A protein surface that mixes charged side chains with leucines and alanines poses two problems at once: a binder must cover the nonpolar patches, and it must do so without burying polar groups that have no partner. The site considered here, a helical face and its neighboring loops on a bacterial AraC family transcriptional regulator, is such a surface. The binder is a nanobody of 112 residues.

Target sequence: MRLELLAALDAPRRSAGLLTVTEVLALADAGNVVYDPFSVLISRHLKLGEGNVIYPCVTLTCAPTAELRLGNRNVLHTGTLLAAETGAILVGDGNQFGEGGFTAKANRPGARITLGDGGRYLGGASVFGECSLGSGSQLLGAITVDNCKLAGGAPFSDADPDARAAVLKGSGTARGLVLEVGQVILGNGVFRAEDVKPQAFYHPKVKS

Starting nanobody sequence: EVQLVESGGGLVQAGGSLRLSCVASGITIEFHPMAWYRQPPGNERDWVATIAGFILLYADSVKGRFTVSRDNAKNTLYLQMNSLEPEDTATYYCWDHDDGIWGQGTLVTVSS

Folding the sequences together gives this model.
Amino acid sequence: MRLELLAALDAPRRSAGLLTVTEVLALADAGNVVYDPFSVLISRHLKLGEGNVIYPCVTLTCAPTAELRLGNRNVLHTGTLLAAETGAILVGDGNQFGEGGFTAKANRPGARITLGDGGRYLGGASVFGECSLGSGSQLLGAITVDNCKLAGGAPFSDADPDARAAVLKGSGTARGLVLEVGQVILGNGVFRAEDVKPQAFYHPKVKS
Amino acid sequence: EVQLVESGGGLVQAGGSLRLSCVASGITIEFHPMAWYRQPPGNERDWVATIAGFILLYADSVKGRFTVSRDNAKNTLYLQMNSLEPEDTATYYCWDHDDGIWGQGTLVTVSS
């Protein structure tokens, strides 16, 4: 690639406070894998850990007065967008984002989105406002999640469905919900607190 | 021509601290990913820390003890080394990721 062409590609990145292509490549020193550094947009002002896997067309942006932190060994599939504009997005370790898309935006006063460890947030889910998604929690489908709290717990593969972290599955809108360990809503449209069920309802324990 | 000049090495007792400096010329380090490496006596060169933008990355062996930083006005990269251990004894090099250029190195010896 000609040096003039690379400089022209880097100019809008620098102007927008993003890492240059070579700065994205340097993330590999800590074992981060970026399959296509030309397609990712990563702010210069964020905290990033190690061993993360970043697919093409991932956007990780952080305004100077906001906070974006991404820990270790997360997998960010194509179309994942994490944007901390006026608040905070704090992500732990070992999460999977974005098979089918995922969006988190901290873009209004008081916005604070926390995700623990080992969660799965897939299928075009989006998260706004003040949210706490505990370790092992799941968002499965095109669900707009606003001011919700999902309890952390055991991973989805745990043999005891009552011990598993909270889950929202389906499509639609979830606002102001609080789900405890072992709970799930399988929803279509407006997700409501009265629709909460034990996960054992859908994944019964072994029969007699 | 890109040149990197390390300094600040020396003899220090275990538990002590040192700050290494790497003065760059021929580049503006603000937009160049920079790294520190070290070569223990008789061993291969090992990665220590990287700075890209304001993202800081560290090898497991130095986390919590070492801090990489830069001063863009002085075009200088730093490595603050605290709680030094004898196994930190090495020649320390700064490295320009874009140009693949090493400095001459600065020796750090940590005595017990």

Residues are numbered sequentially along each chain, not by an antibody scheme. All structures and outcomes that follow are computed predictions, not measurements.

In the starting model, the nanobody's CDR1 lies against target R14, R44 and the helix bearing T22, E23 and A26. CDR2 hydrogen-bonds to target E23, D29 and R44 and covers a cluster of leucines, while CDR3 reaches target T22, A26 and D29. Each mutant is compared with the parent, meaning the best design so far.

The G100→M mutant's predicted grip on the target is far looser than before. Glycine 100, in CDR3, has no steady contact in the parent. The methionine rests against target G94, N95, Q96, G118 and R120, but these lie outside the original site, and the nanobody has docked differently. The glycine may permit a loop shape that the original arrangement needs.

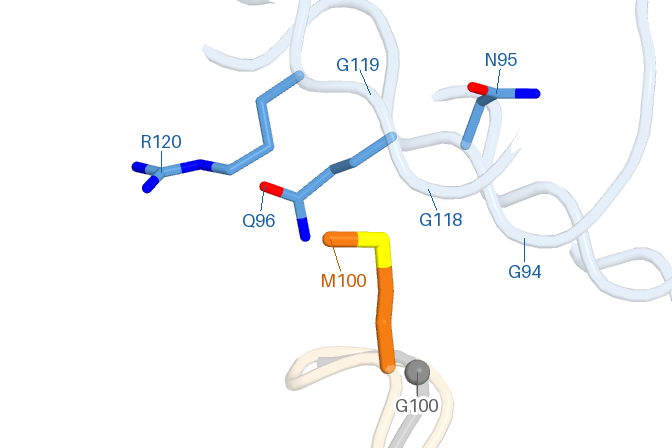
G100→M near target G94, N95, Q96, G118 and R120, with the old side chain in gray, the new one in orange and target residues in blue. Dashes in these pictures mark polar contacts in a single prediction; only those that persist from model to model count as bonds in the text.

Applied to the parent, F54→G is predicted to favor binding. This CDR2 phenylalanine leans on target R44 and H45, and its backbone hydrogen-bonds to the backbone of R44. Glycine gives up the ring contacts but keeps the bond. The backbone therefore seems to be what matters, and a more flexible residue may let it settle more comfortably. G54 is carried forward.

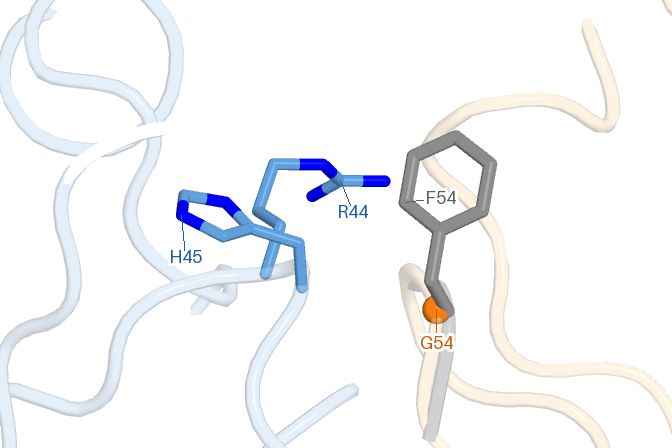
F54→G beside target R44 and H45.

What F31→Y does in the model is leave binding about as it was. The CDR1 phenylalanine lies against target R14 and R44, whose flat, charged ends make good partners for an aromatic ring. Tyrosine retains both and also reaches target T20, with no evident benefit. The parent keeps F31.

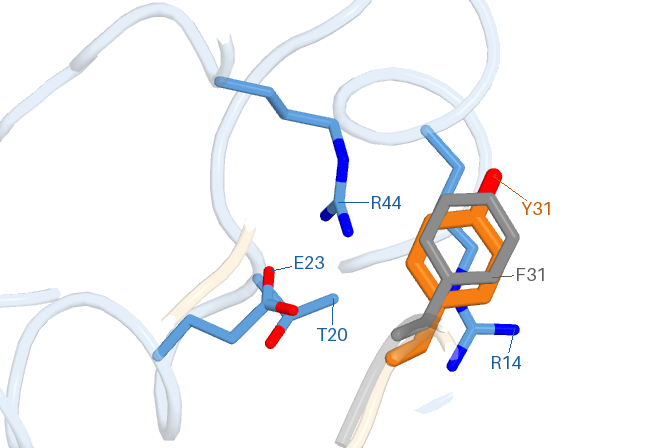
F31→Y among target R14, T20, E23 and R44.

Against the target, P33→M makes for a much worse predicted binder. Proline 33 of CDR1 sits directly on the helix, touching target T22, E23 and A26. With methionine there, the nanobody cannot be placed reliably. A long side chain probably has too little room where the two surfaces approach so closely, and the substitution is dropped.

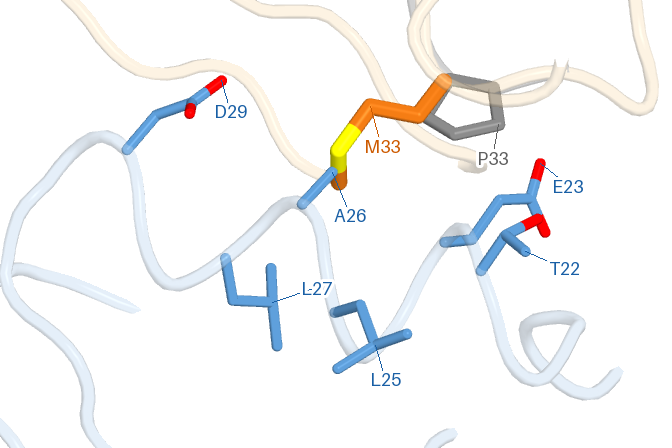
P33→M overlaid on the parent complex, near target T22, E23, A26 and neighboring residues.

With P33→A installed, the nanobody is expected to prove a superior binder. Alanine touches only target E23, giving up proline's contacts with T22 and A26, and nanobody D98 loses its hydrogen bond to T22. These losses do not explain the gain, though a smaller residue may ease the fit against the helix. The parent now carries P33→A + F54→G.

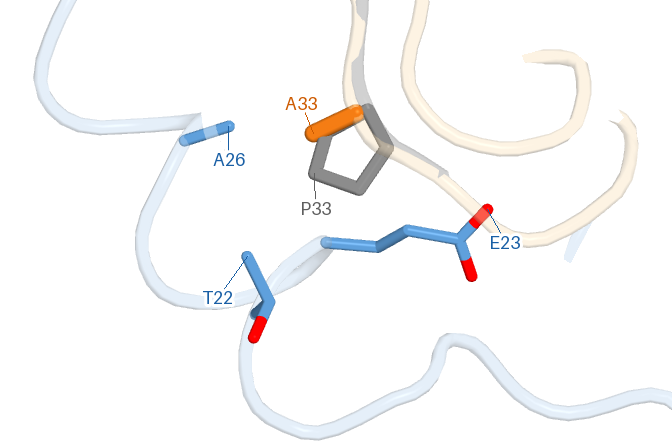
P33→A facing target T22, E23 and A26.

The D98→N mutant's computed grip is much looser than the parent's. Aspartate 98, in CDR3, rests against target T22. Asparagine instead hydrogen-bonds to target Y55 and, through the backbone, to Q96, with the nanobody in another orientation. Because the two side chains are nearly the same size, the negative charge or the particular hydrogen bonding of the carboxylate may be what supports the original fit.

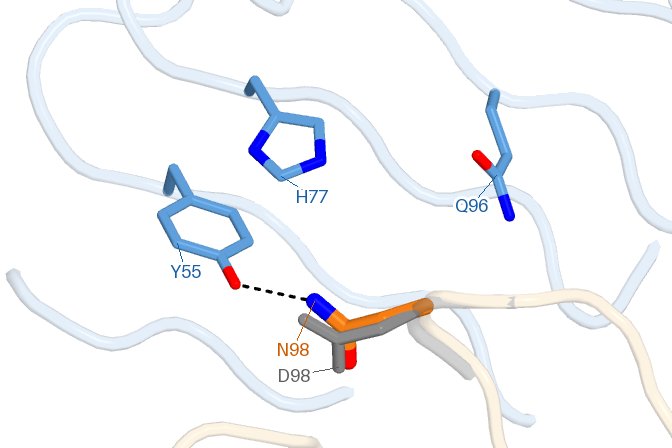
D98→N with target Y55, H77 and Q96, the parent overlaid on the mutant.

Applied to the parent, F31→L disfavors binding in the prediction. Leucine still touches target R14 but no longer R44, and the neighboring nanobody residue E30 loses its backbone hydrogen bond to R44 as well. Since tyrosine is tolerated here and leucine is less so, an aromatic ring appears to help hold that arginine against CDR1. F31 stays.

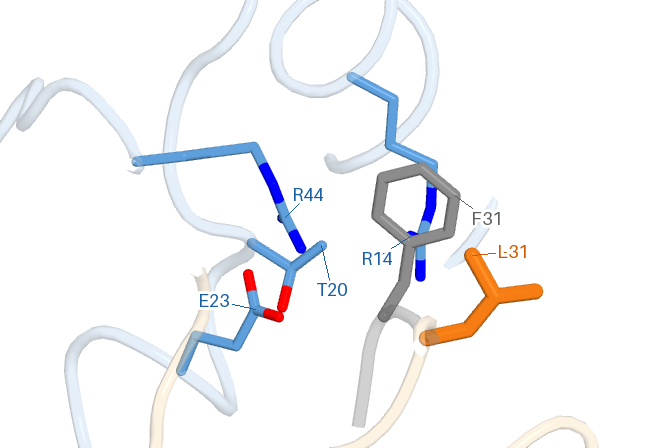
F31→L among target R14, T20, E23 and R44.

What L57→T is predicted to do is reduce binding sharply. Leucine 57 of CDR2 covers target L27 and A30, a nonpolar patch well matched to a hydrocarbon side chain. The threonine mutant yields no dependable model of the complex. Being shorter and partly polar, threonine would probably cover the patch poorly and bring a hydroxyl to a surface with little to offer it.

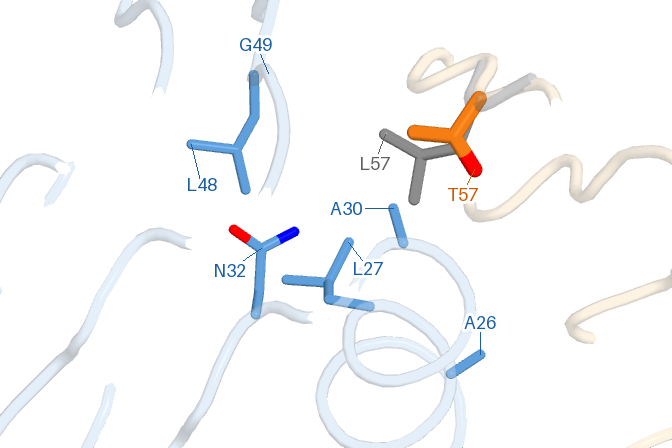
L57→T near target A26, L27, A30, N32, L48 and G49.

Against the target, G53→F makes for a far worse binder by computation. Glycine 53, in CDR2, forms a backbone hydrogen bond to target E23, which requires a close approach. With phenylalanine, the docking becomes uncertain. The ring may obstruct that approach, or the loop may need backbone angles that only glycine adopts easily.

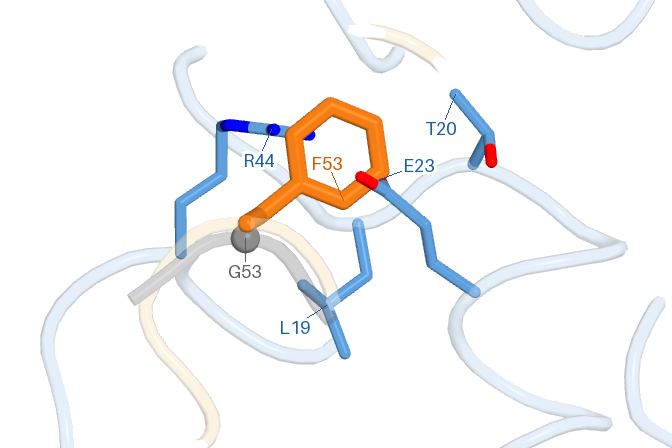
G53→F overlaid on the parent complex, near target L19, T20, E23 and R44.

With G53→Q installed, the nanobody is predicted to be a greatly inferior binder. The glycine's bond to target E23 is gone, the nanobody sits differently, and the glutamine only grazes target Y35. A flexible, polar side chain thus does not rescue the position, suggesting that the trouble with phenylalanine is not peculiar to its ring.

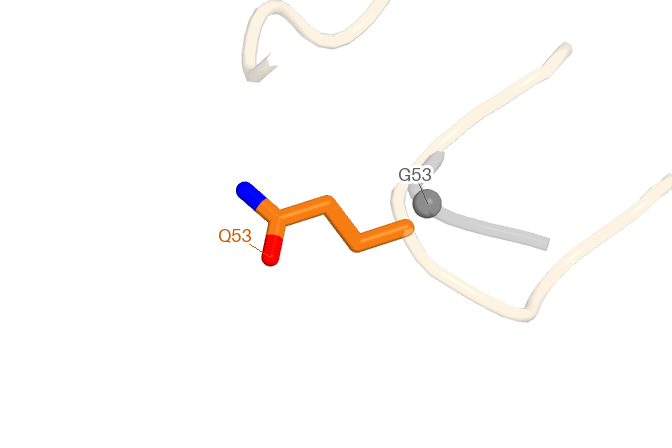
G53→Q, with no target residue close enough to be drawn.

The D98→F mutant's modelled grip is far weaker than before. Where aspartate lies against target T22, phenylalanine leaves the complex without a well-defined arrangement. It adds bulk, but it also removes the carboxylate, as asparagine does, and that shared loss is the simplest reading of both results. The parent retains D98.

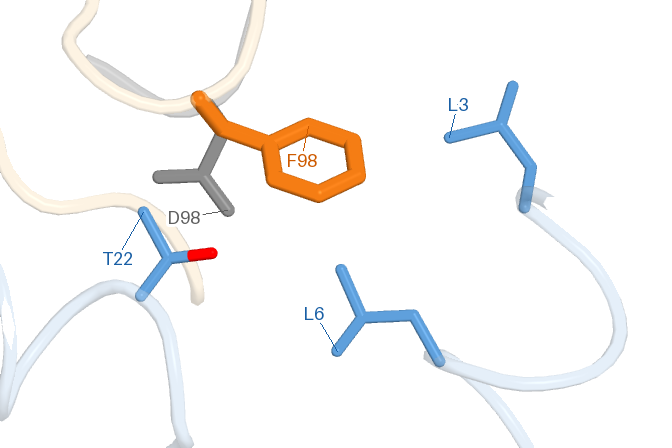
D98→F overlaid on the parent complex, near target L3, L6 and T22.

Applied to the parent, L56→I is computed to disfavor binding. Neither residue makes steady contact with the target from this CDR2 position, and the neighboring L57 actually gains a contact with target G49. The contacts do not account for the decline. Isoleucine branches closer to the backbone and may shift the strand that presents nanobody I55 and L57, so L56 is kept.

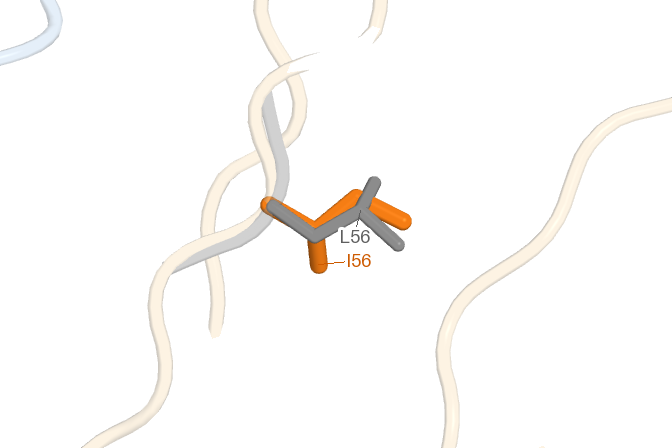
L56→I, with no target residue near enough to appear.

What F31→Y does, now that the parent contains A33, is again leave predicted binding essentially unchanged. Tyrosine preserves the ring's contacts with target R14 and R44 and adds T20, just as it does with proline at position 33. The hydroxyl seems to be accommodated but unneeded in both backgrounds, and phenylalanine remains.

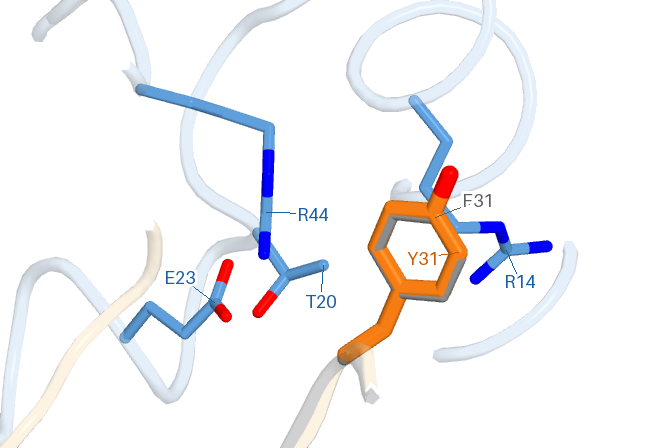
F31→Y in the A33 background, with target R14, T20, E23 and R44.

Against the target, A33→F is expected to make a much worse binder. Alanine fits against target E23, whereas phenylalanine gives no trustworthy placement of the nanobody. The series at this position is consistent with a size limit: alanine does best, compact proline is accepted, and both methionine and phenylalanine appear too large.

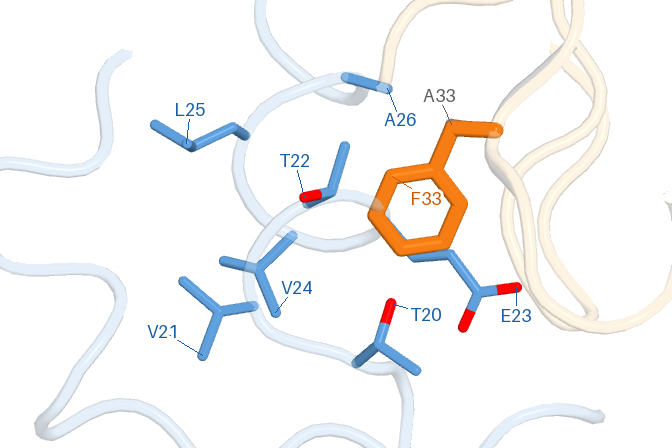
A33→F overlaid on the parent complex, beside target residues T20 through A26.

With L57→F installed, the model gives an inferior binder. The ring keeps leucine's contacts with target L27 and A30 and extends to L48, but nanobody I55 loses its own contact with L27. The larger residue seems to gain surface at its neighbor's expense. The penalty is milder than with threonine, as would be expected if this patch needs a nonpolar group of about leucine's size. L57 stays.

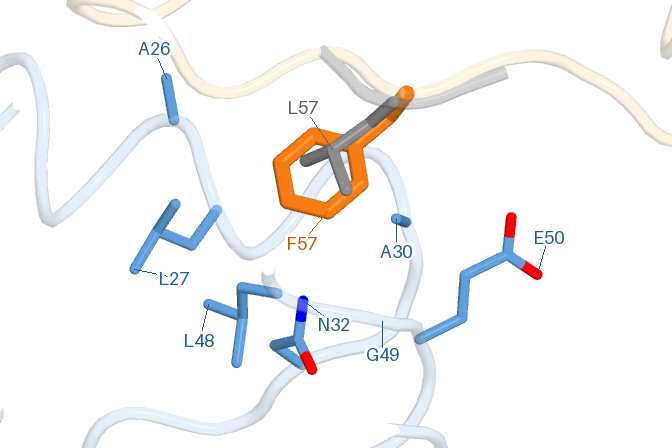
L57→F near target L27, A30, L48 and surrounding residues.

The G53→I mutant's predicted grip is far looser than the parent's. The backbone bond to target E23 disappears, and in the altered docking isoleucine merely brushes target Y35. Aromatic, polar and branched aliphatic replacements all fare badly, which points to a requirement for glycine's small size or conformational freedom.

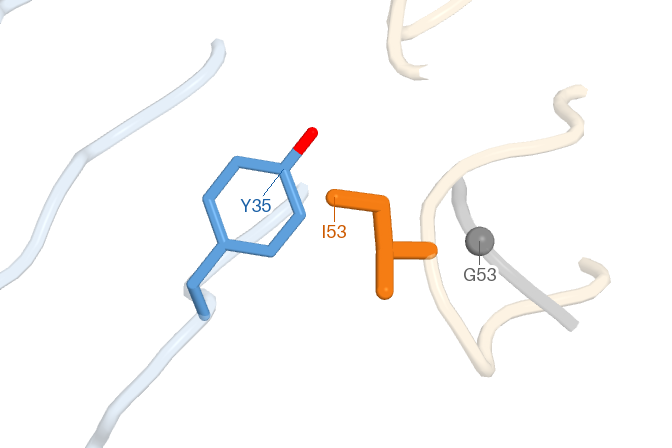
G53→I with target Y35, the parent overlaid on the mutant.

The best design overall is P33→A + F54→G. It is predicted to bind far better than the starting nanobody, and its interface is modelled with confidence.

Final nanobody sequence: EVQLVESGGGLVQAGGSLRLSCVASGITIEFHAMAWYRQPPGNERDWVATIAGGILLYADSVKGRFTVSRDNAKNTLYLQMNSLEPEDTATYYCWDHDDGIWGQGTLVTVSS

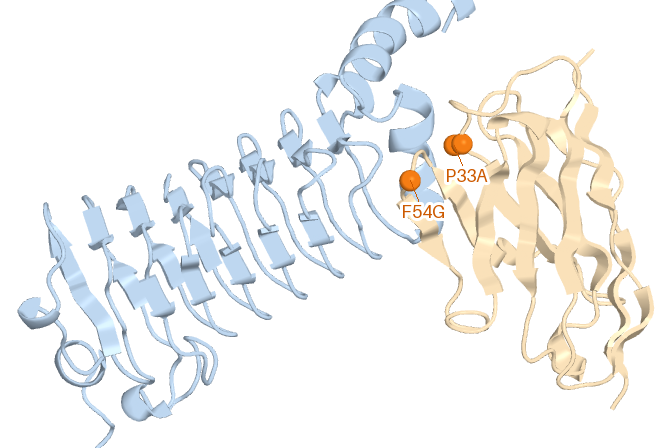
The final complex, with the target in pale blue, the nanobody in pale orange and the substituted positions 33 and 54 as orange spheres.

For this target, the predictions favor a close fit of backbone and small residues, flanked by well-sized nonpolar groups. On the nanobody, that means alanine at 33 against the helix, and glycines at 53 and 54, whose backbones bond to target E23 and R44. Position 31 calls for phenylalanine or tyrosine against target R14 and R44. Position 57 suits leucine, which joins I55 in covering the nonpolar patch around target L27, and position 98 suits aspartate beside target T22. Nanobody W47 lies on target D29 and A30, T50 and H97 hydrogen-bond to D29, and K63 forms a salt bridge with E50, although no substitution tests these contacts.

The predictions argue against bulk at 33 or 53, loss of the ring at 31 or the carboxylate at 98, and a small polar or large aromatic residue at 57. They also counsel care at L56 and G100, which matter without steadily touching the target. Added contacts are an unreliable guide here, since both substitutions that improve predicted binding make a side chain smaller.